The starting design is a 121-residue nanobody modelled against HsaB, the reductase subunit of a flavin-dependent monooxygenase from Actinomycetes. All structures and binding effects here are model predictions, and experiments might show something different.

Target sequence: MIIDAGLDGRALREAFGQFPSGVVAVCAEVAGERIGIAASSFVPLSLDPPLVAVCIQNTSTTWPRLRRSPRIGISVLGEGHDQAVLSLAAKTGDRFAGLLTRTNDGGALFIDGAGLALDTSVQQEVPAGDHRIVVMGVREIHTQVGVAPIVFHRSSLRRLHQEPA

Starting nanobody: QLQLVETGGGLVKPGGSLRLSCVVSGFSVSEYFMAWVRQAPGKELEWVSSINSGLGKTYYEDSVKGRFTISTDNAKNTLYLQMSSLKPEDTAVYYCARFLGFFSFEEFKHWGQGTQVTVSS

In silico complex, binder last:
Amino acid sequence: MIIDAGLDGRALREAFGQFPSGVVAVCAEVAGERIGIAASSFVPLSLDPPLVAVCIQNTSTTWPRLRRSPRIGISVLGEGHDQAVLSLAAKTGDRFAGLLTRTNDGGALFIDGAGLALDTSVQQEVPAGDHRIVVMGVREIHTQVGVAPIVFHRSSLRRLHQEPA
Amino acid sequence: QLQLVETGGGLVKPGGSLRLSCVVSGFSVSEYFMAWVRQAPGKELEWVSSINSGLGKTYYEDSVKGRFTISTDNAKNTLYLQMSSLKPEDTAVYYCARFLGFFSFEEFKHWGQGTQVTVSS
């Protein structure tokens, strides 16, 4: 029997990490600068209107810079994007080193090779404890067939199991 | 109780080698995305290297690639950083870190005392 010690942030992150998720890159280009974060809190939210959401820390120094873009690109990362997750999580250095990206006219920036790319605009930010829920309207969608997702589980990156043919 | 205890630092001449160790208690190093980060005097915290046992992959910041090797010993629950061809710019306090990004991926967290590496002639 395992008894959890309490509701501190480290224990909560460990407990919440039991929930497996995908990983998205949330990116834009503003004044020639590529800006982005990686997140596991992506949620498809609504079909009509088409909405998605991502939870962002209130203390994020990246989100205020991303928010300046009229459009934000969301890339659902594949198993070949493990380096992108690491780079986008870095506090220093070039977050986009070694990544191929594309930016559209609205400033939405996409990671090449993603299985799903969403061109979005922010519609609402909802306070929720130490985070905010950023609700985004989906403006355009691009999919790429055959991209296996990267999985985040128990604070580690993993591959989705593939059954032999 | 979770603990990260860094050791193995010291004073070394340029071109020298050191092996840093991080003994972990309270969780398995093989189950988490682990990293070494460092802080030079008057500088911001800098990511150095990471290991993801789930993918069987290691990652290195460009300036240390080919000189540093990250590894784990699961039997000892220990993370290592083997450093060679050390340069004065490698001088820093080195910390063992665990990735804690659940909602957005902005954090490797450290909470040990760190170990000082000083590279000087």
């Amino acid at each position: 029997m395992i008894i959890d010690a309490g509701l501190d942030g480290r224990a909560l992150r460990e407990a919440f990490g039991q929930f497996p998720s995908g990983v998205v890159a949330v990116c834009a280009e503003v004044a020639g600068e590529r800006i982005g974060i990686a997140a596991s809190s992506f949620v498809p939210l609504s079909l009509d209107p088409p909405l998605v959401a991502v939870c962002i820390q209130n203390t994020s120094t990246t989100w205020p810079r991303l928010r300046r873009s009229p459009r934000i690109g969301i890339s659902v990362l594949g198993e070949g994007h493990d380096q992108a997750v690491l780079s986008l999580a870095a506090k220093t250095g070039d977050r986009f080193a070694g990544l191929l990206t594309r930016t559209n006219d609205g400033g939405a920036l996409f990671i090449d090779g993603a299985g799903l790319a969403l061109d979005t605009s922010v519609q609402q930010e909802v306070p929720a404890g130490d985070h905010r829920i950023v609700v985004m309207g989906v403006r355009e969608i691009h999919t790429q067939v055959g991209v296996a997702p990267i999985v985040f589980h128990r604070s580690s990156l993993r591959r989705l199991h593939q059954e032999p043919a | 109780q979770l603990q990260l205890v860094e050791t193995g630092g010291g004073l070394v001449k340029p071109g020298g080698s050191l092996r840093l160790s991080c003994v972990v208690s309270g969780f398995s190093v093989s189950e988490y995305f682990m990293a070494w980060v460092r802080q030079a005097p008057g500088k911001e915290l800098e990511w150095v290297s990471s290991i993801n046992s789930g993918l069987g992959k290691t990652y290195y910041e460009d300036s240390v690639k080919g000189r540093f090797t990250i590894s784990t010993d699961n039997a000892k629950n220990t993370l290592y950083l083997q450093m060679s061809s050390l340069k004065p710019e490698d001088t820093a306090v080195y910390y063992c870190a665990r990735f804690l990004g659940f909602f957005s991926f902005e954090e490797f967290k450290h909470w040990g005392q760190g170990t000082q590496v000083t590279v000087s002639s």

Residues are numbered sequentially along each chain, without an antibody numbering scheme. The binder's CDR3 lies across the target's strands and adjoining loops, with F102 against target F16, F103 pairing its backbone with target S40 and S41, and F105 in a largely nonpolar pocket around target A38 and F152. CDR1 meets the target loop at R154 and S155, while CDR2 spans the target's D82 helix and L157 strand.

Each candidate is compared with the parent sequence, the best design up to that point. Swaps always refer to binder residues.

## Candidate 1: F103L

F103L, in CDR3, is predicted to stabilize the complex. Leucine keeps the ring's contacts with target S41, C55 and H131 and adds backbone hydrogen bonding to S40. Nearby, binder F102 reaches target H131, and binder S104 engages target I56 and Q57. The smaller side chain may let the loop settle more closely. This becomes the parent sequence.

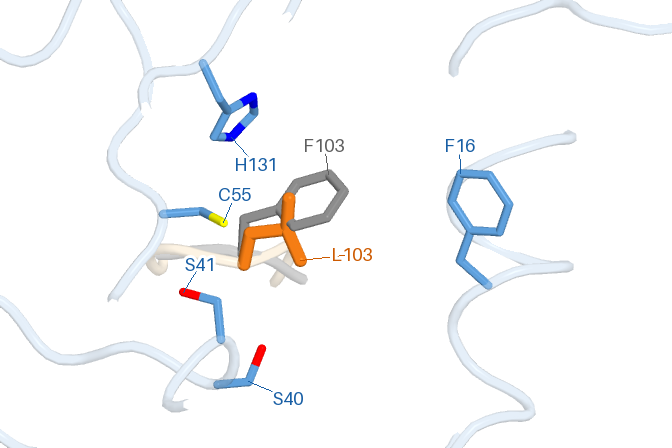
F103L, with the old side chain in gray, the new one in orange, and target F16, S40, S41, C55 and H131 in blue. Dashes in these pictures mark polar contacts in a single prediction; the description keeps to bonds found in a majority of the models.

## Candidate 2: F105K

F105K, further along CDR3, is predicted to destabilize the complex severely. The phenylalanine sits among target V23, A38, A39, S40, V85 and F152. The lysine variant cannot be placed reliably, so its contacts are unknown, but burying a charge in this pocket would probably be costly. The parent sequence stands.

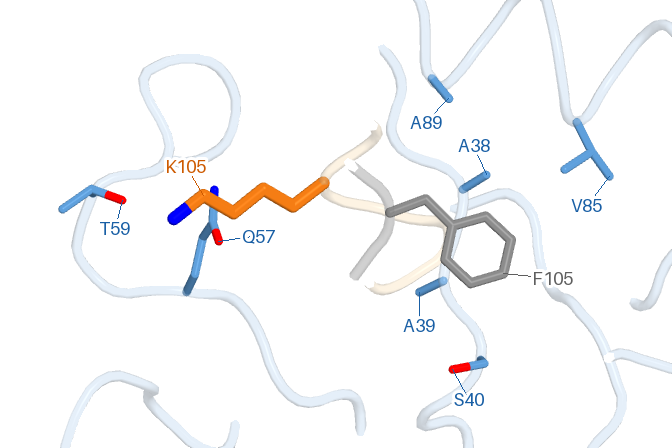
F105K laid onto the parent's pose, near target A38, A39, S40 and V85.

## Candidate 3: F105M

With F105M, the prediction is a less stable complex. Methionine keeps the backbone hydrogen bond to target A38 and most of the pocket contacts, but no longer touches target V85. A flexible chain may fill this space less well than the ring, and the swap is dropped.

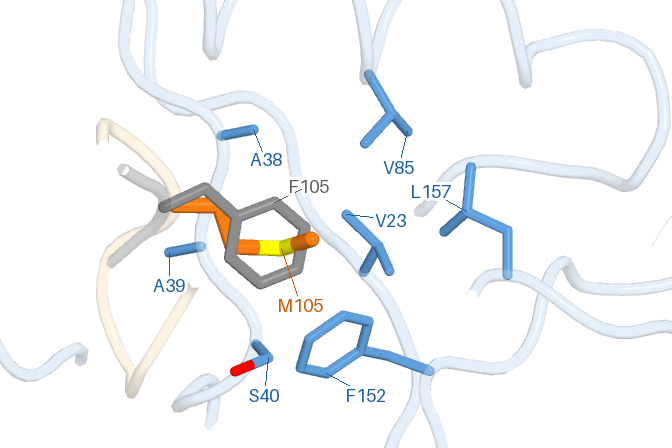
F105M among target V23, A38, A39, S40, V85 and F152.

## Candidate 4: F27H/L103Y/E107D

Together, F27H/L103Y/E107D are predicted to destabilize the complex greatly. In the parent, F27 of CDR1 only grazes target E14, L103 rests on target S41, C55 and H131, and E107 of CDR3 lies against target K91. No dependable pose emerges for the variant. Tyrosine may crowd the leucine's site, but no single swap can be blamed, and none is kept.

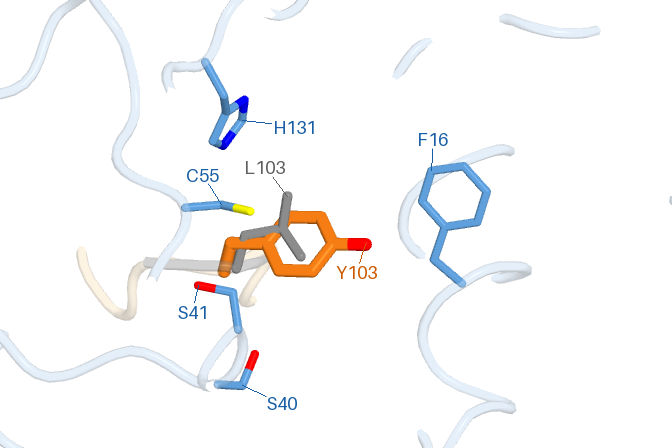
The L103Y swap beside target F16, S40, S41, C55 and H131.

## Candidate 5: F33I

The CDR1 swap F33I is predicted to stabilize the complex. Isoleucine retains contact with target L86 and L157 and adds S156. Binder Y59 gains contact with target Q83, although binder F108 leaves target L86. A compact, branched side chain seems to suit this spot between helix and strand, and I33 joins the parent sequence.

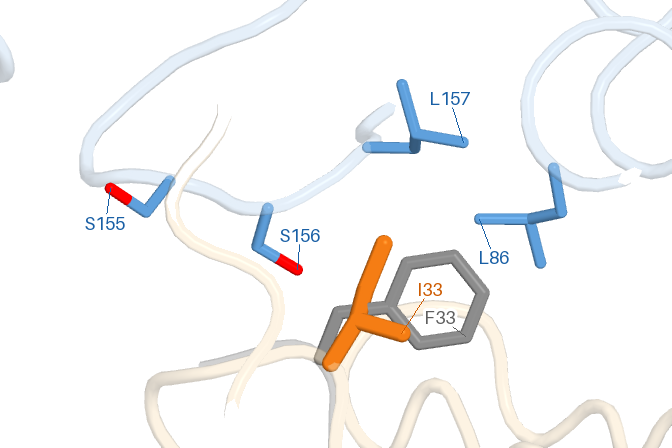
F33I with target L86, S155, S156 and L157.

## Candidate 6: F102I

F102I, in CDR3, is expected to destabilize the complex. Isoleucine still touches target R13 and F16 but loses H131, perhaps because it is too short to span the site as phenylalanine does. F102 stays.

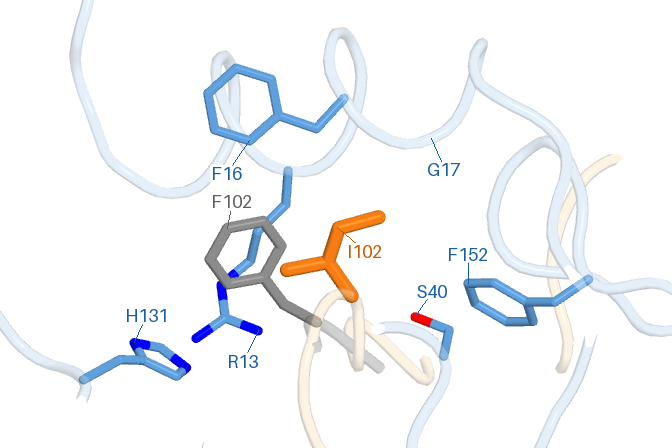
F102I near target R13, F16, H131 and F152.

## Candidate 7: L55H

In CDR2, L55H has a destabilizing predicted effect. Leucine nestles against target D82, L157, R158 and R159, whereas histidine offers only a hydrogen bond to D82. Binder K57 also loses its salt bridge to that aspartate. The new polar contact apparently cannot repay these losses, so leucine is retained.

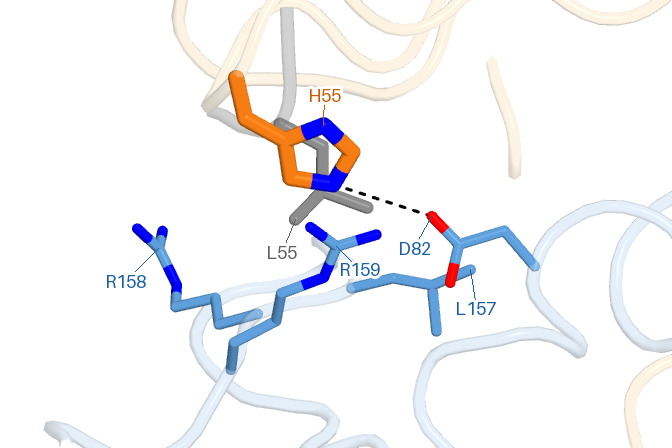
L55H with target D82, L157, R158 and R159.

## Candidate 8: F102H

F102H is predicted to destabilize the complex and is set aside. Like isoleucine, histidine holds target R13 and F16 but gives up H131. A ring alone therefore seems insufficient, and phenylalanine's size and nonpolar face may both matter.

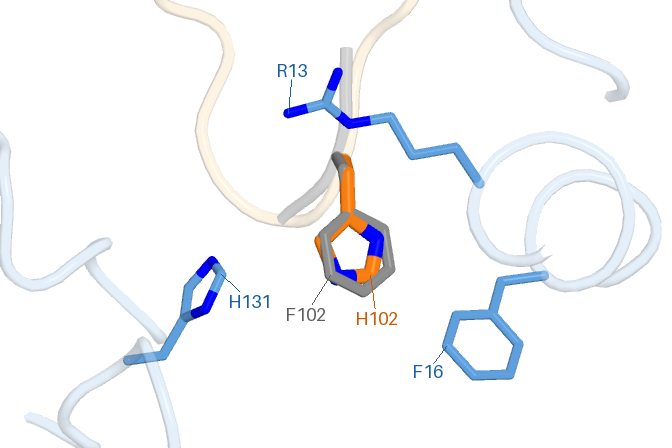
F102H beside target R13, F16 and H131.

## Candidate 9: L103V

Shortening the side chain with L103V is predicted to destabilize the complex. Valine keeps the same target partners and backbone hydrogen bonds, so the local contacts do not explain the result. Elsewhere, binder R98 loses its salt bridge to target E14, which may contribute. The parent sequence keeps L103.

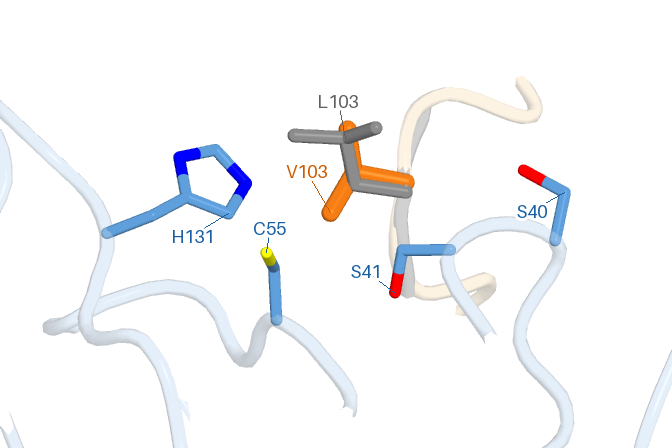
L103V among target S40, S41, C55 and H131.

## Candidate 10: S104R

For S104R, in CDR3, the predicted destabilization is large. Serine lies against target I56 and hydrogen-bonds to the backbone of Q57. Arginine forms a salt bridge with target D130 but also brings its positive charge close to target R13. The binder shifts, and its N52 loses the hydrogen bond to target S156. Bulk and repulsion plausibly outweigh the new ion pair, and the swap is discarded.

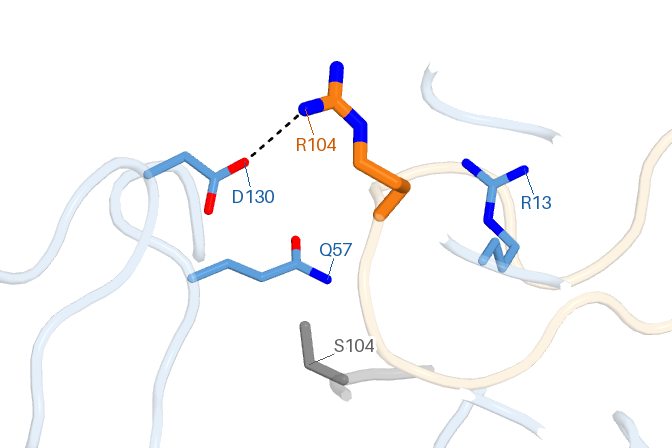
S104R with target R13, Q57 and D130, the parent binder laid onto the new pose.

## Candidate 11: F105H

F105H lowers the predicted stability of the complex. The binder moves, and histidine leaves the pocket, making a backbone hydrogen bond to target Q57 while binder F102 takes up contact with target V23 and A38. The pocket seems to disfavor a polar ring. The parent sequence is unchanged.

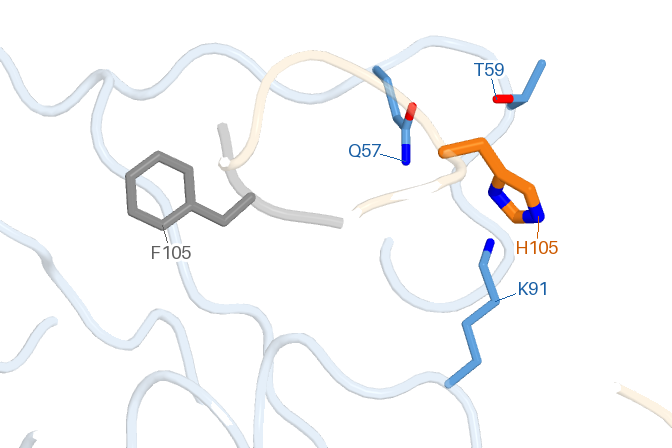
F105H with target Q57, T59 and K91, the parent binder laid onto the new pose.

## Candidate 12: Y59M

The CDR2 swap Y59M is predicted to destabilize the complex. Tyrosine lies along target D82, Q83 and L86 and hydrogen-bonds to D82. Methionine touches target Q83, L86 and S87 but loses D82 entirely, suggesting that packing on this helix is not enough by itself. Y59 remains.

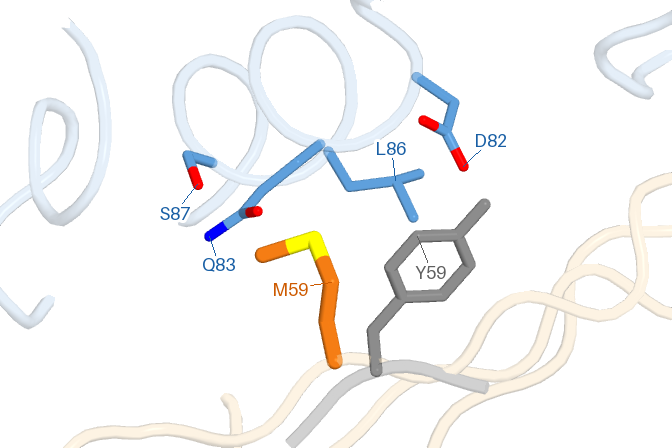
Y59M against target D82, Q83, L86 and S87.

## Candidate 13: N52Y

N52Y, also in CDR2, is predicted to destabilize the complex sharply. Asparagine hydrogen-bonds to target S156 and the backbone of L157, while tyrosine merely brushes that strand. The salt bridge from binder E31 to target R154 disappears too. The ring is probably too large for this close polar fit, and it is not carried forward.

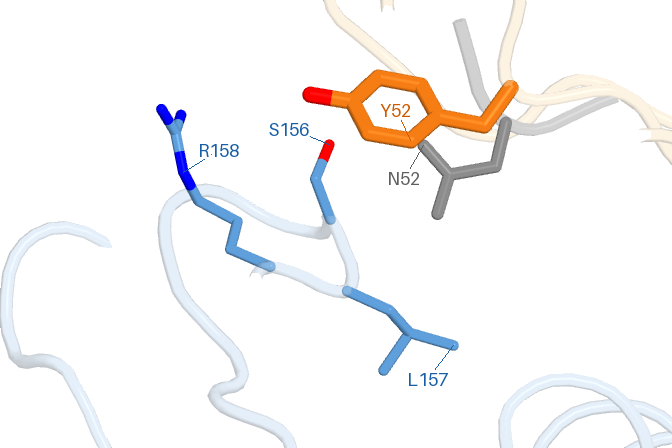
N52Y beside target S156, L157 and R158.

## Candidate 14: Y59R

With Y59R, the complex is predicted to be less stable. Arginine makes a salt bridge to target D82 and a hydrogen bond to Q83, yet loses the ring's packing against D82 and L86. Taken with Y59M, this suggests that the site rewards tyrosine's combination of a broad face and a polar tip. The parent sequence stands.

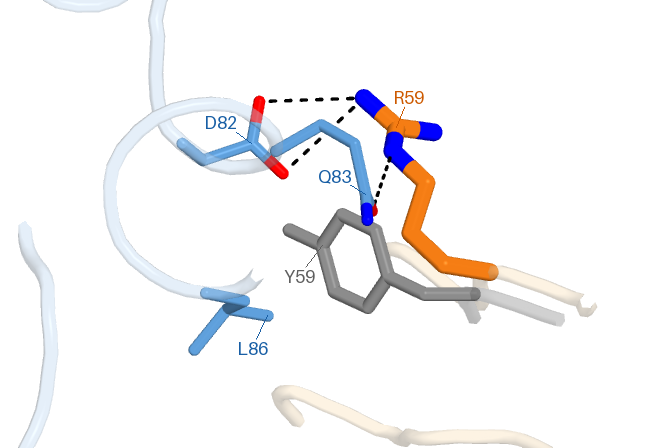
Y59R with target D82, Q83 and L86.

## Candidate 15: F105W

Enlarging the ring with F105W is predicted to destabilize the complex. Tryptophan stays in the pocket, reaches target L157 and hydrogen-bonds to S40, while losing A39. These contacts do not readily explain the outcome, though the extra bulk may strain the fit. The swap is dropped.

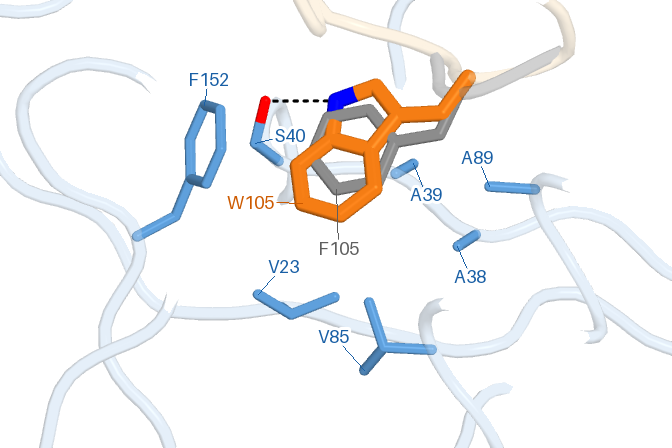
F105W among target V23, A38, A39, S40, V85 and F152.

## Candidate 16: F102L

F102L is computed to destabilize the complex, so F102 is kept. Leucine touches target R13 and F16 and gains a backbone hydrogen bond to target S40, while binder L103 loses one to that residue. As with isoleucine and histidine, contact with target H131 is gone, which strengthens the inference that reaching it matters.

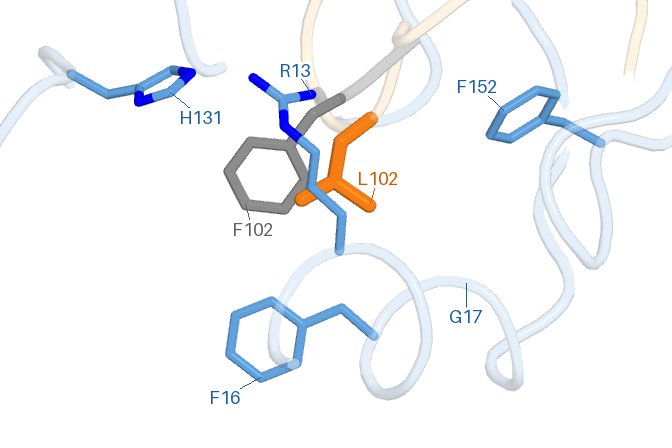
F102L near target R13, F16, G17 and H131.

## Candidate 17: E107G

Removing a CDR3 side chain with E107G is predicted to stabilize the complex. Glutamate leans on target K91, whereas glycine forms a hydrogen bond between its own backbone and that of target A89. Glycine's flexibility may permit this closer approach. G107 enters the parent sequence.

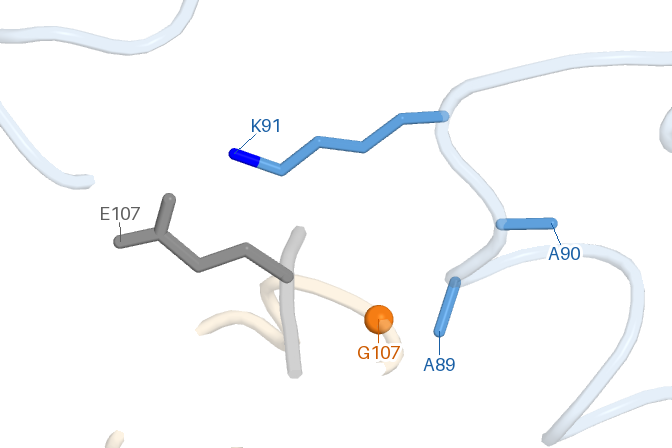
E107G beside target A89, A90 and K91.

## Candidate 18: Y32P/S104T/F105L

The combination Y32P/S104T/F105L is predicted to stabilize the complex and is carried forward. In CDR1, proline touches target S155 as tyrosine does, while binder I33 gains a backbone pairing with that serine and binder E31 settles against target R154. Threonine keeps target I56 but loses the hydrogen bond to Q57. Leucine preserves the backbone bond to target A38, with its packing reduced to A38 and F152. A better seated CDR1 might offset these losses in CDR3, but the effects of the swaps cannot be separated.

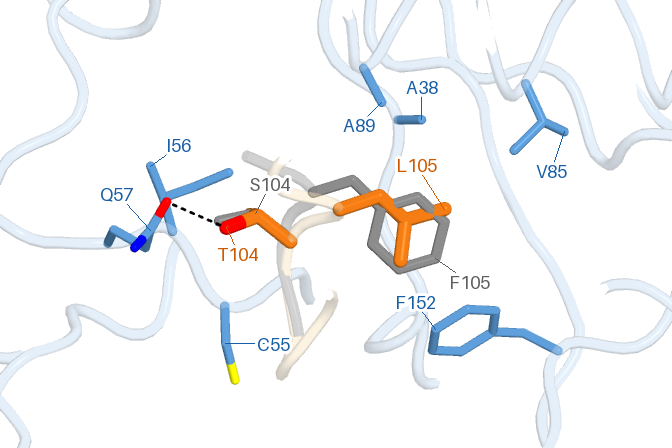
F105L and S104T with target A38, I56, Q57, V85 and F152.

## The final design and its interface

Candidate 18 ranks best overall. It differs from the start by Y32P/F33I/F103L/S104T/F105L/E107G and is predicted to form a far more stable complex, with a confidently modelled interface.

Final nanobody: QLQLVETGGGLVKPGGSLRLSCVVSGFSVSEPIMAWVRQAPGKELEWVSSINSGLGKTYYEDSVKGRFTISTDNAKNTLYLQMSSLKPEDTAVYYCARFLGFLTLEGFKHWGQGTQVTVSS

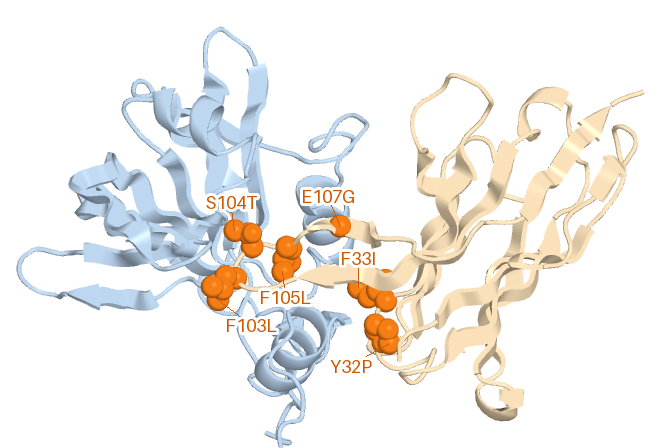
The whole final complex, with the target in pale blue, the binder in pale orange and the side chains that differ from the start as orange spheres.

The predictions favor a CDR3 that pairs its backbone with target A38, S40, S41 and A89 and carries nonpolar side chains of well-matched size. That means phenylalanine at binder position 102 to span target F16 and H131, leucine at 103, a small residue at 104 and glycine at 107. At 105, phenylalanine outranks every single swap tried, and leucine is supported only in combination with P32 and T104.

In the binder's other loops, the predictions favor isoleucine at 33, a small hydrogen-bonding asparagine at 52, and L55, K57 and Y59 gathered around target D82. They disfavor bulky replacements at 52 and 104, charged or polar side chains at 105, and swaps at 55 or 59 that give up packing for a new polar contact.